Side-chain replacements in a minibinder against a Paenibacillus DinB superfamily protein

The target was a DinB superfamily protein from Paenibacillus.

Target sequence: MNDGQLDEFLLISKHRLVSHYQVKLLSCLQCTSPEMLWDQESEGENCIGSIVLHIIAHVDRNTKRLSNPDTRFNQGIETHFPNEPMSKLELIARVTESFEALGVAIDQSHSKNHSSMYDLYHLVEHTAYHSGQVIDRVQRHAVSICAARAE

Starting minibinder sequence: DDDDEDDEEFDKAIEKLLDKALKKALKSKDPFDKFFAALYKIAKLYFKHYGLDYDDDDDLDDEERERRLRLFERFLKRVMKLLRRLQKALKLQ

All structures and binding effects described here were predicted by computation, and none was measured.

Step 1. R68F+L76F changed the binder's third helix, where R68 lay against target Y118 and L76 against target M1 and Y121. The pair was expected to enhance affinity and became the working design. F68 stayed on Y118, while F76 kept the leucine's partners and also reached target F9 and M117. The larger ring probably filled this hydrophobic patch more completely, although either replacement could have supplied the gain.

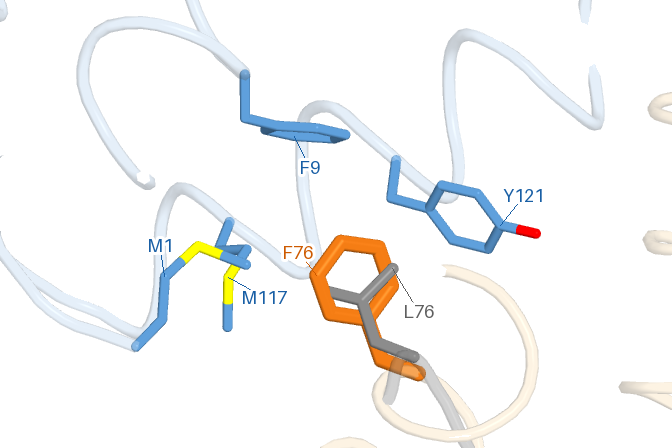
L76F beside target M1, F9, M117 and Y121, with the old side chain gray, the new one orange and target residues blue. Only one of the repeated predictions is pictured each time, with dashes for its possible hydrogen bonds; the text follows the consensus of the predictions, so the two can differ.

Step 2. In L39K+R78Q, the second-helix leucine had rested on target E125, whereas binder R78 had no consistent partner. The variant underperformed the working design badly in silico and was discarded. K39 formed a salt bridge with E125 and a hydrogen bond to target Y121, and Q78 remained unengaged. Those bonds may not have repaid the cost of stripping water from a lysine.

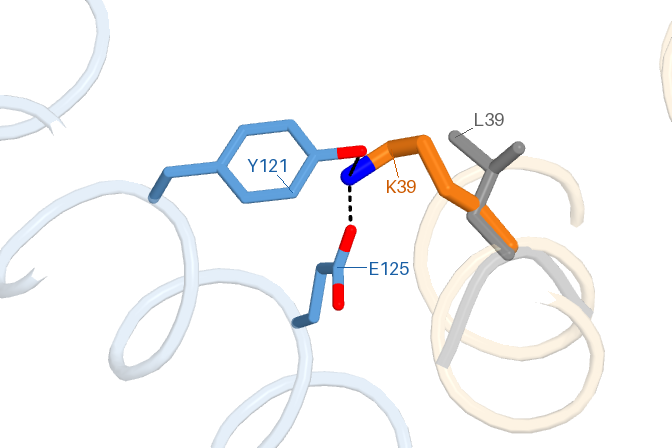
L39K with target Y121 and E125.

Step 3. F32A+D57W replaced a second-helix ring lying on target R16 and a loop aspartate that paired with target R65 but sat near target D119. Predicted affinity was essentially unchanged, and neither replacement was kept. A32 only grazed R16, and W57 exchanged the charge interactions for contact with target Y118. Either both old residues contributed little, or gains and losses cancelled.

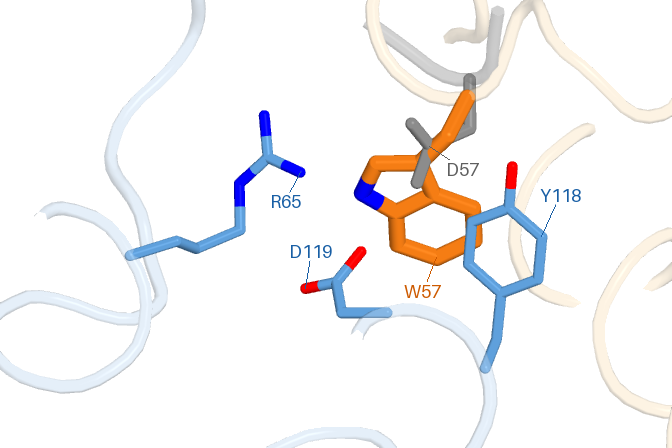
D57W with target R65, Y118 and D119.

Step 4. F32W+D53I enlarged the ring on target R16 and removed a loop aspartate close to the similarly charged target E78. This combination was inferior by the score and was set aside. W32 additionally reached target I12, and I53 found no lasting partner. Binder D57 and D58 lost their salt bridges to target R65 and R61, respectively, suggesting that disturbance of the loop outweighed any relief of repulsion.

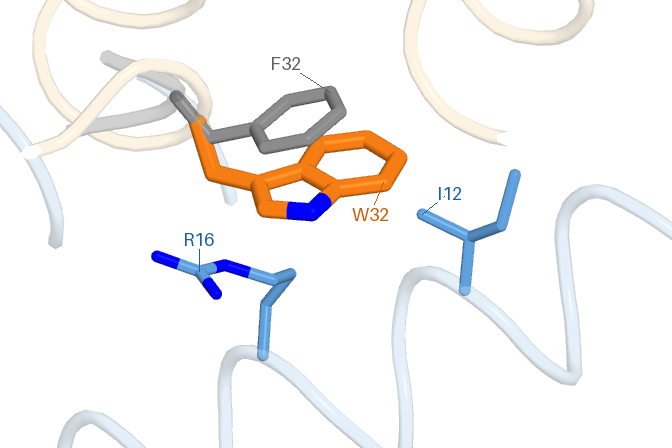
F32W with target I12 and R16.

Step 5. Y40L+F68Y altered the second-helix tyrosine lying across target E125, H126 and Y129, along with the ring on target Y118. The change was predicted to destabilize the complex severely and was rejected. No reliable binding arrangement emerged, so new contacts could not be assigned. Leucine may have covered too little surface, or the added hydroxyl at 68 may have fitted poorly.

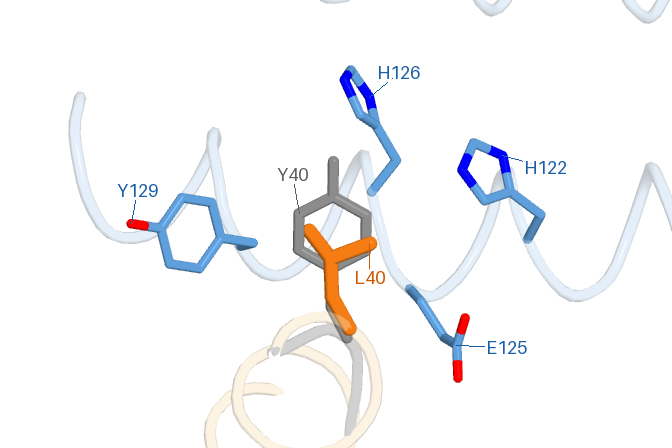
Y40L with target H122, E125, H126 and Y129.

Step 6. Before L39Y+F76Q, the leucine touched target E125 and the phenylalanine occupied the patch of target M1, F9, M117 and Y121. The variant was far inferior by the score and was dropped. Its placement on the target was uncertain. A polar amide would plausibly suit that oily patch poorly, and tyrosine might have crowded position 39.

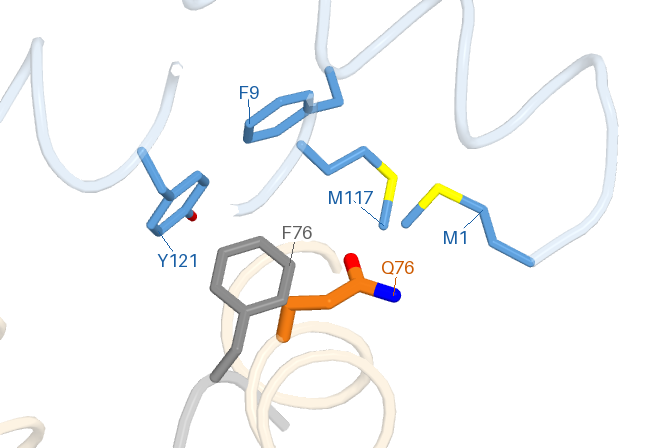
F76Q with target M1, F9, M117 and Y121.

Step 7. L39F+D57Y put rings in place of the leucine on target E125 and the aspartate paired with target R65. A large reduction in affinity was expected, and the working design stood. Again, no dependable complex was modelled. Because position 57 had accepted tryptophan in step 3, bulk at 39 was the likelier cause, though it was never tested alone.

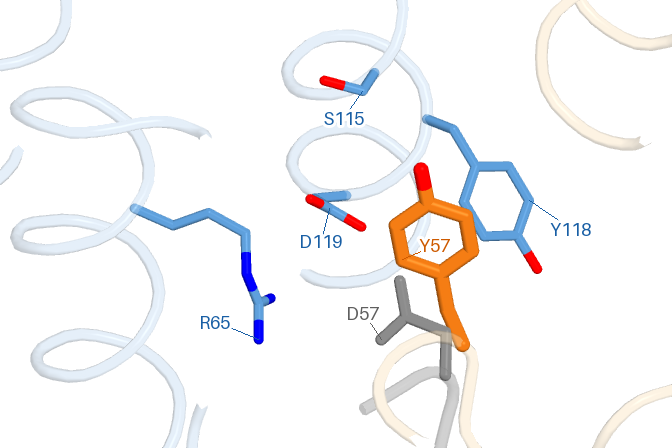
D57Y with target R65, S115, Y118 and D119.

Step 8. D30E+D59G involved two binder loop residues: D30 formed a salt bridge with target K24, and D59 hydrogen-bonded to target Q75. The pair outperformed the working design in silico and took its place. E30 preserved the bridge, whereas G59 scarcely met Q75. The contacts did not explain the gain, but glutamate's longer reach or glycine's backbone freedom may have eased the fit.

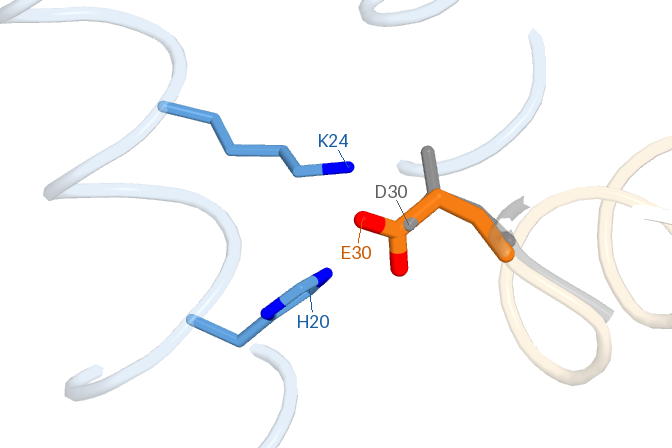
D30E with target H20 and K24.

Step 9. D56K+R84K replaced a loop aspartate, which lay on target Q75 and hydrogen-bonded to the backbone of target G76, and a third-helix arginine paired with target E8. The variant was expected to reduce affinity and was not retained. Both lysines abandoned those partners, K56 merely brushing target Y118 and K84 target Q5. Binder D58 also lost its hold on target F73, so the charge reversal may have loosened the surrounding loop.

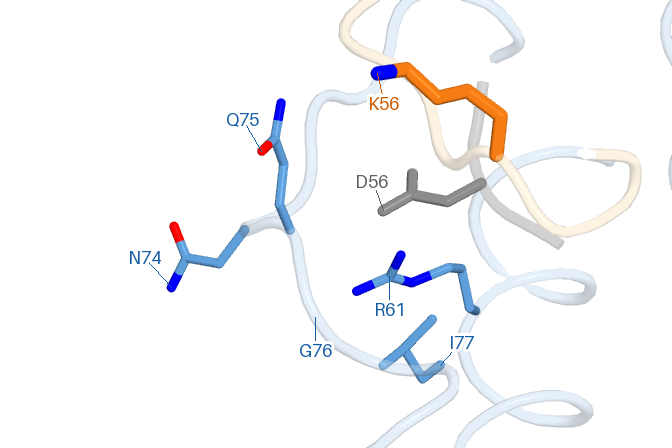
D56K with target R61, N74, Q75, G76 and I77.

Step 10. In D58E+E73V, the loop aspartate had formed salt bridges with target R61 and R65 and hydrogen bonds with target R72 and F73, while the third-helix glutamate touched target H114. These replacements were predicted to stabilize the complex, and both entered the working design. E58 gave up R61 and the bond to R72 but kept R65 and the bond to F73's backbone. It lay along R72, F73 and target Q75, bonding to the last through backbone, while V73 stayed on H114. The longer acid probably followed the target loop more closely, though valine may also have helped.

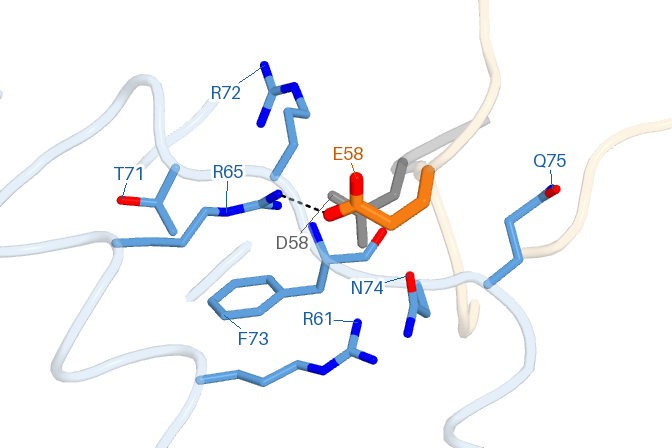
D58E with target R61, R65, R72, F73 and Q75.

Step 11. L39V+R84Q shortened the leucine on target E125 and neutralized an arginine that by then only skimmed target Q5. The result was comparable by the score and was not carried forward. V39 still touched E125, and Q84 had no regular partner. Given the results with lysine, tyrosine and phenylalanine, position 39 appeared to prefer a modest aliphatic side chain.

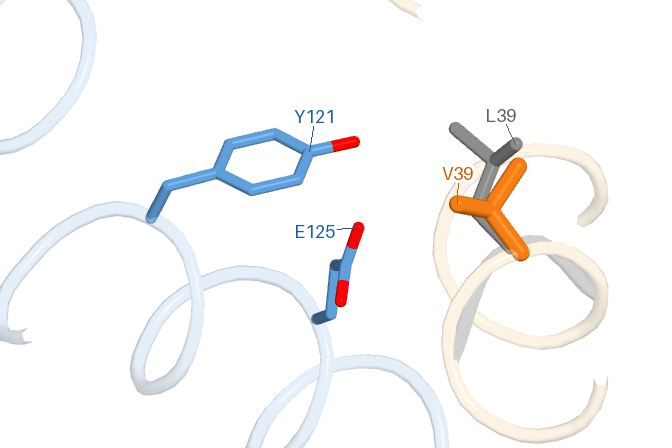
L39V with target Y121 and E125.

Step 12. Y54W+F68L changed two binder rings on target Y118. The loop tyrosine also lay against target H122 and E125, and it hydrogen-bonded to E125 and, through backbone, to Y118. The variant underperformed heavily in silico and was discarded. W54 contacted Y118, H122 and target Y121 but made neither bond, while L68 remained on Y118. Binder F36 and A37 also lost contacts, suggesting that tryptophan unsettled the second helix as well as removing a useful hydroxyl.

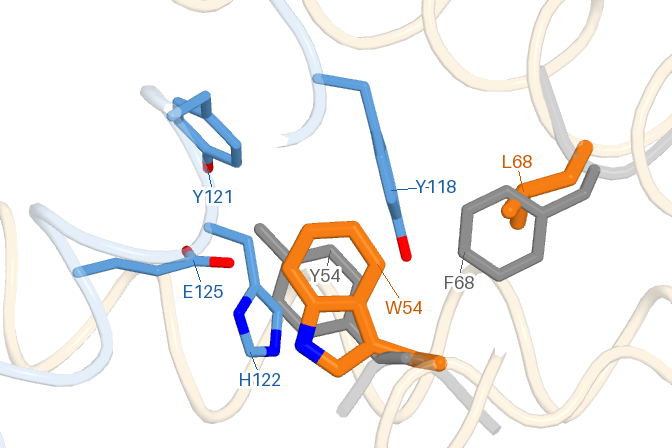
Y54W and F68L with target Y118, Y121, H122 and E125.

Step 13. Y40F+F76L removed a hydroxyl that now bonded to target E78 and restored leucine at the patch around target M117. A marked destabilization of the complex was predicted, so the pair was rejected. The binder shifted: F40 moved from target H126 and Y129 toward target Y121, V124 and A128, and L76 touched only target M1 and F9. The hydroxyl may have fixed the helix's position, and the smaller leucine probably covered its patch less well.

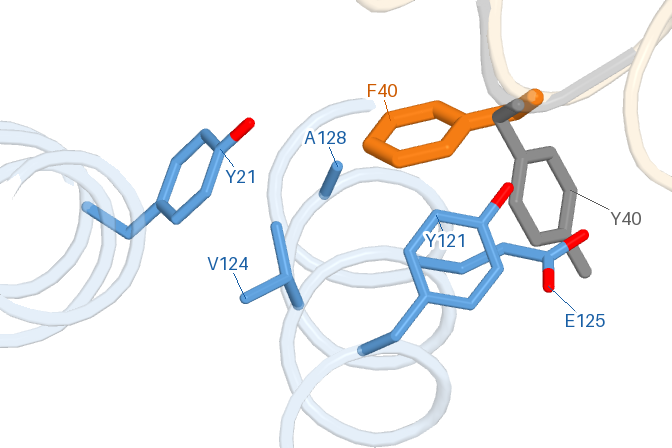
Y40F with target Y21, Y121, V124, E125 and A128, the old binder superimposed on the new pose.

Step 14. A43K+D56S replaced a second-helix alanine at the edge of target E125 and the aspartate bonded to target G76. Affinity was expected to fall sharply, and the working design was retained. K43 paired with E125 and hydrogen-bonded to target Y118 and H122, but binder F36 lost target R16, Y121 and E125, and S56 made no persistent contact. As in step 2, a new salt bridge was not enough, perhaps here because lysine displaced established packing.

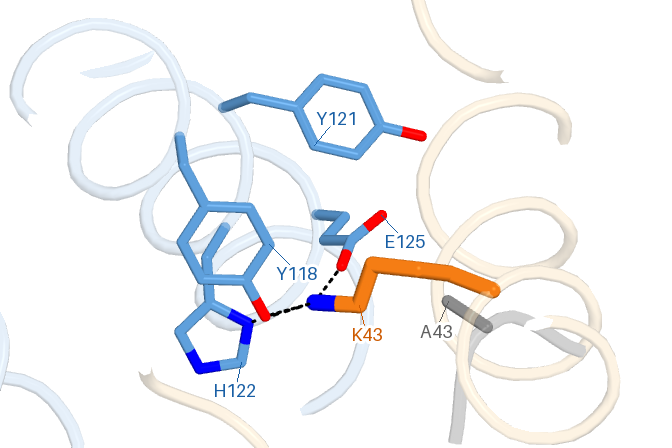
A43K with target Y118, Y121, H122 and E125.

Step 15. D56E+F72W lengthened the acid at target Q75 and G76 and enlarged the third-helix ring on target M117, Y118 and Y121. By the score, the variant was greatly inferior, and it was dropped. Both new residues kept the old partners, although binder E58 lost its bond to Q75. The contacts offered little explanation for so large a decline; strain from the bigger side chains was one possibility.

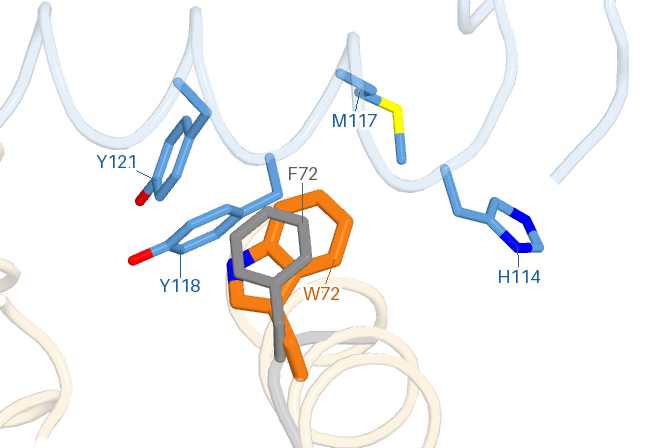
F72W with target H114, M117, Y118 and Y121.

Step 16. Y54F+E58R removed the hydroxyl near target E125 and reversed the charge paired with target R65. The pair was predicted to destabilize the complex strongly and was not adopted. F54 lay on target Y118 and H122 without its hydrogen bonds, and R58 touched only target Q75. Losing the bond to E125, as in step 12, probably hurt, as might placing arginine near the target's own arginines.

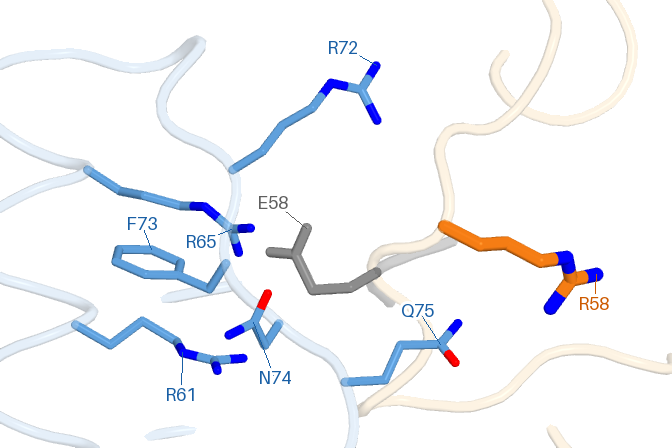
E58R with target R61, R65, R72, F73 and Q75.

Step 17. In E58L+V73T, the glutamate had engaged target R65, R72, F73 and Q75, and the valine had rested on target H114. This variant underperformed in silico and was set aside. L58 retained only F73, and T73 hardly reached H114. Leucine could supply neither a salt bridge nor a side-chain hydrogen bond, which likely contributed, although the more polar threonine could share responsibility.

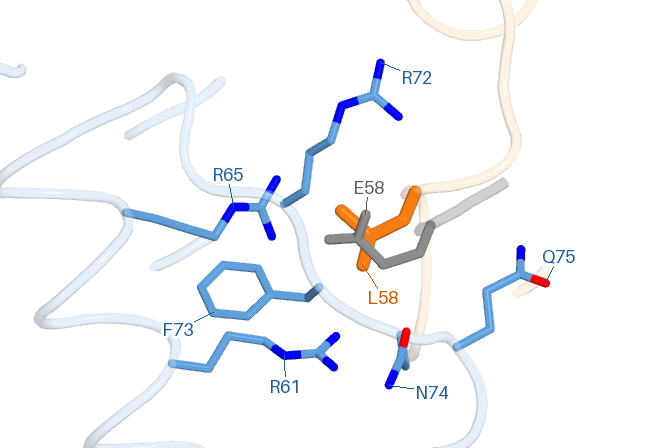
E58L with target R61, R65, R72, F73 and Q75.

Step 18. E30V+F36V replaced the acid paired with target K24 and the second-helix ring spanning target R16, Y121, V124 and E125. The pair was expected to reduce affinity greatly and was rejected. No trustworthy bound structure was obtained. Valine presumably could replace neither the charge nor the broad aromatic surface, but the two losses could not be separated.

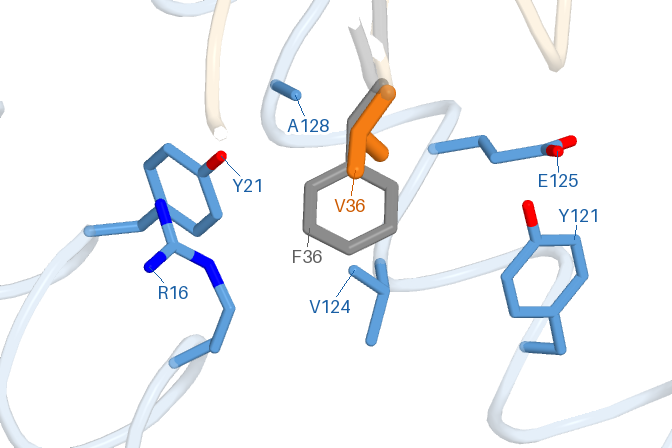
F36V with target R16, Y21, Y121, V124, E125 and A128, the variant superimposed on the earlier design's pose.

The best design overall was that of step 10, carrying D30E+D58E+D59G+R68F+E73V+L76F. It was far superior to the starting design by the score, and its interface was modelled with confidence.

Final sequence: DDDDEDDEEFDKAIEKLLDKALKKALKSKEPFDKFFAALYKIAKLYFKHYGLDYDDDEGLDDEERERFLRLFVRFFKRVMKLLRRLQKALKLQ

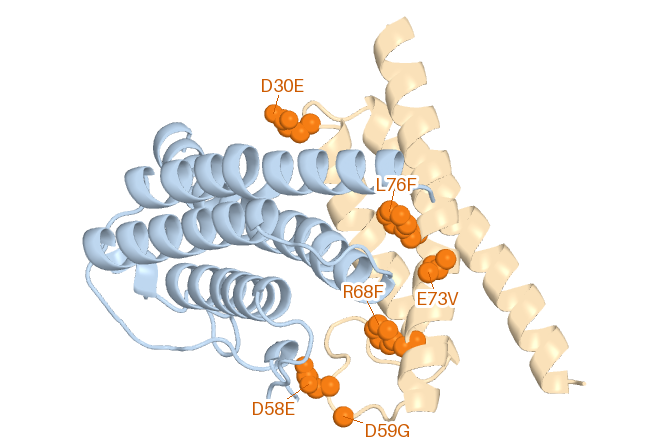
The final complex, with the target pale blue, the binder pale orange and side chains differing from the start shown as orange spheres.

The predictions favored an aromatic core against the target helix running from M117 to Y129, although paired replacements left individual contributions uncertain. Phenylalanine suited binder positions 36, 68, 72 and 76, which together covered target Y118, Y121 and the neighboring hydrophobic surface. Tyrosine suited binder positions 40 and 54, where it could both pack and hydrogen-bond, to target E78 and E125 respectively. Leucine or valine served at binder position 39, alanine at 43 and valine at 73.

Around this core, the predictions favored acids: binder E30 and D33 facing target K24 and R16, D56 at the backbone of target G76, and E58 between target R65 and the R72–Q75 loop. They disfavored variants that placed lysine beside target E125, put a ring at binder position 39, resized the core aromatics, removed the hydroxyls at 40 or 54, or took the negative charge from 56 or 58.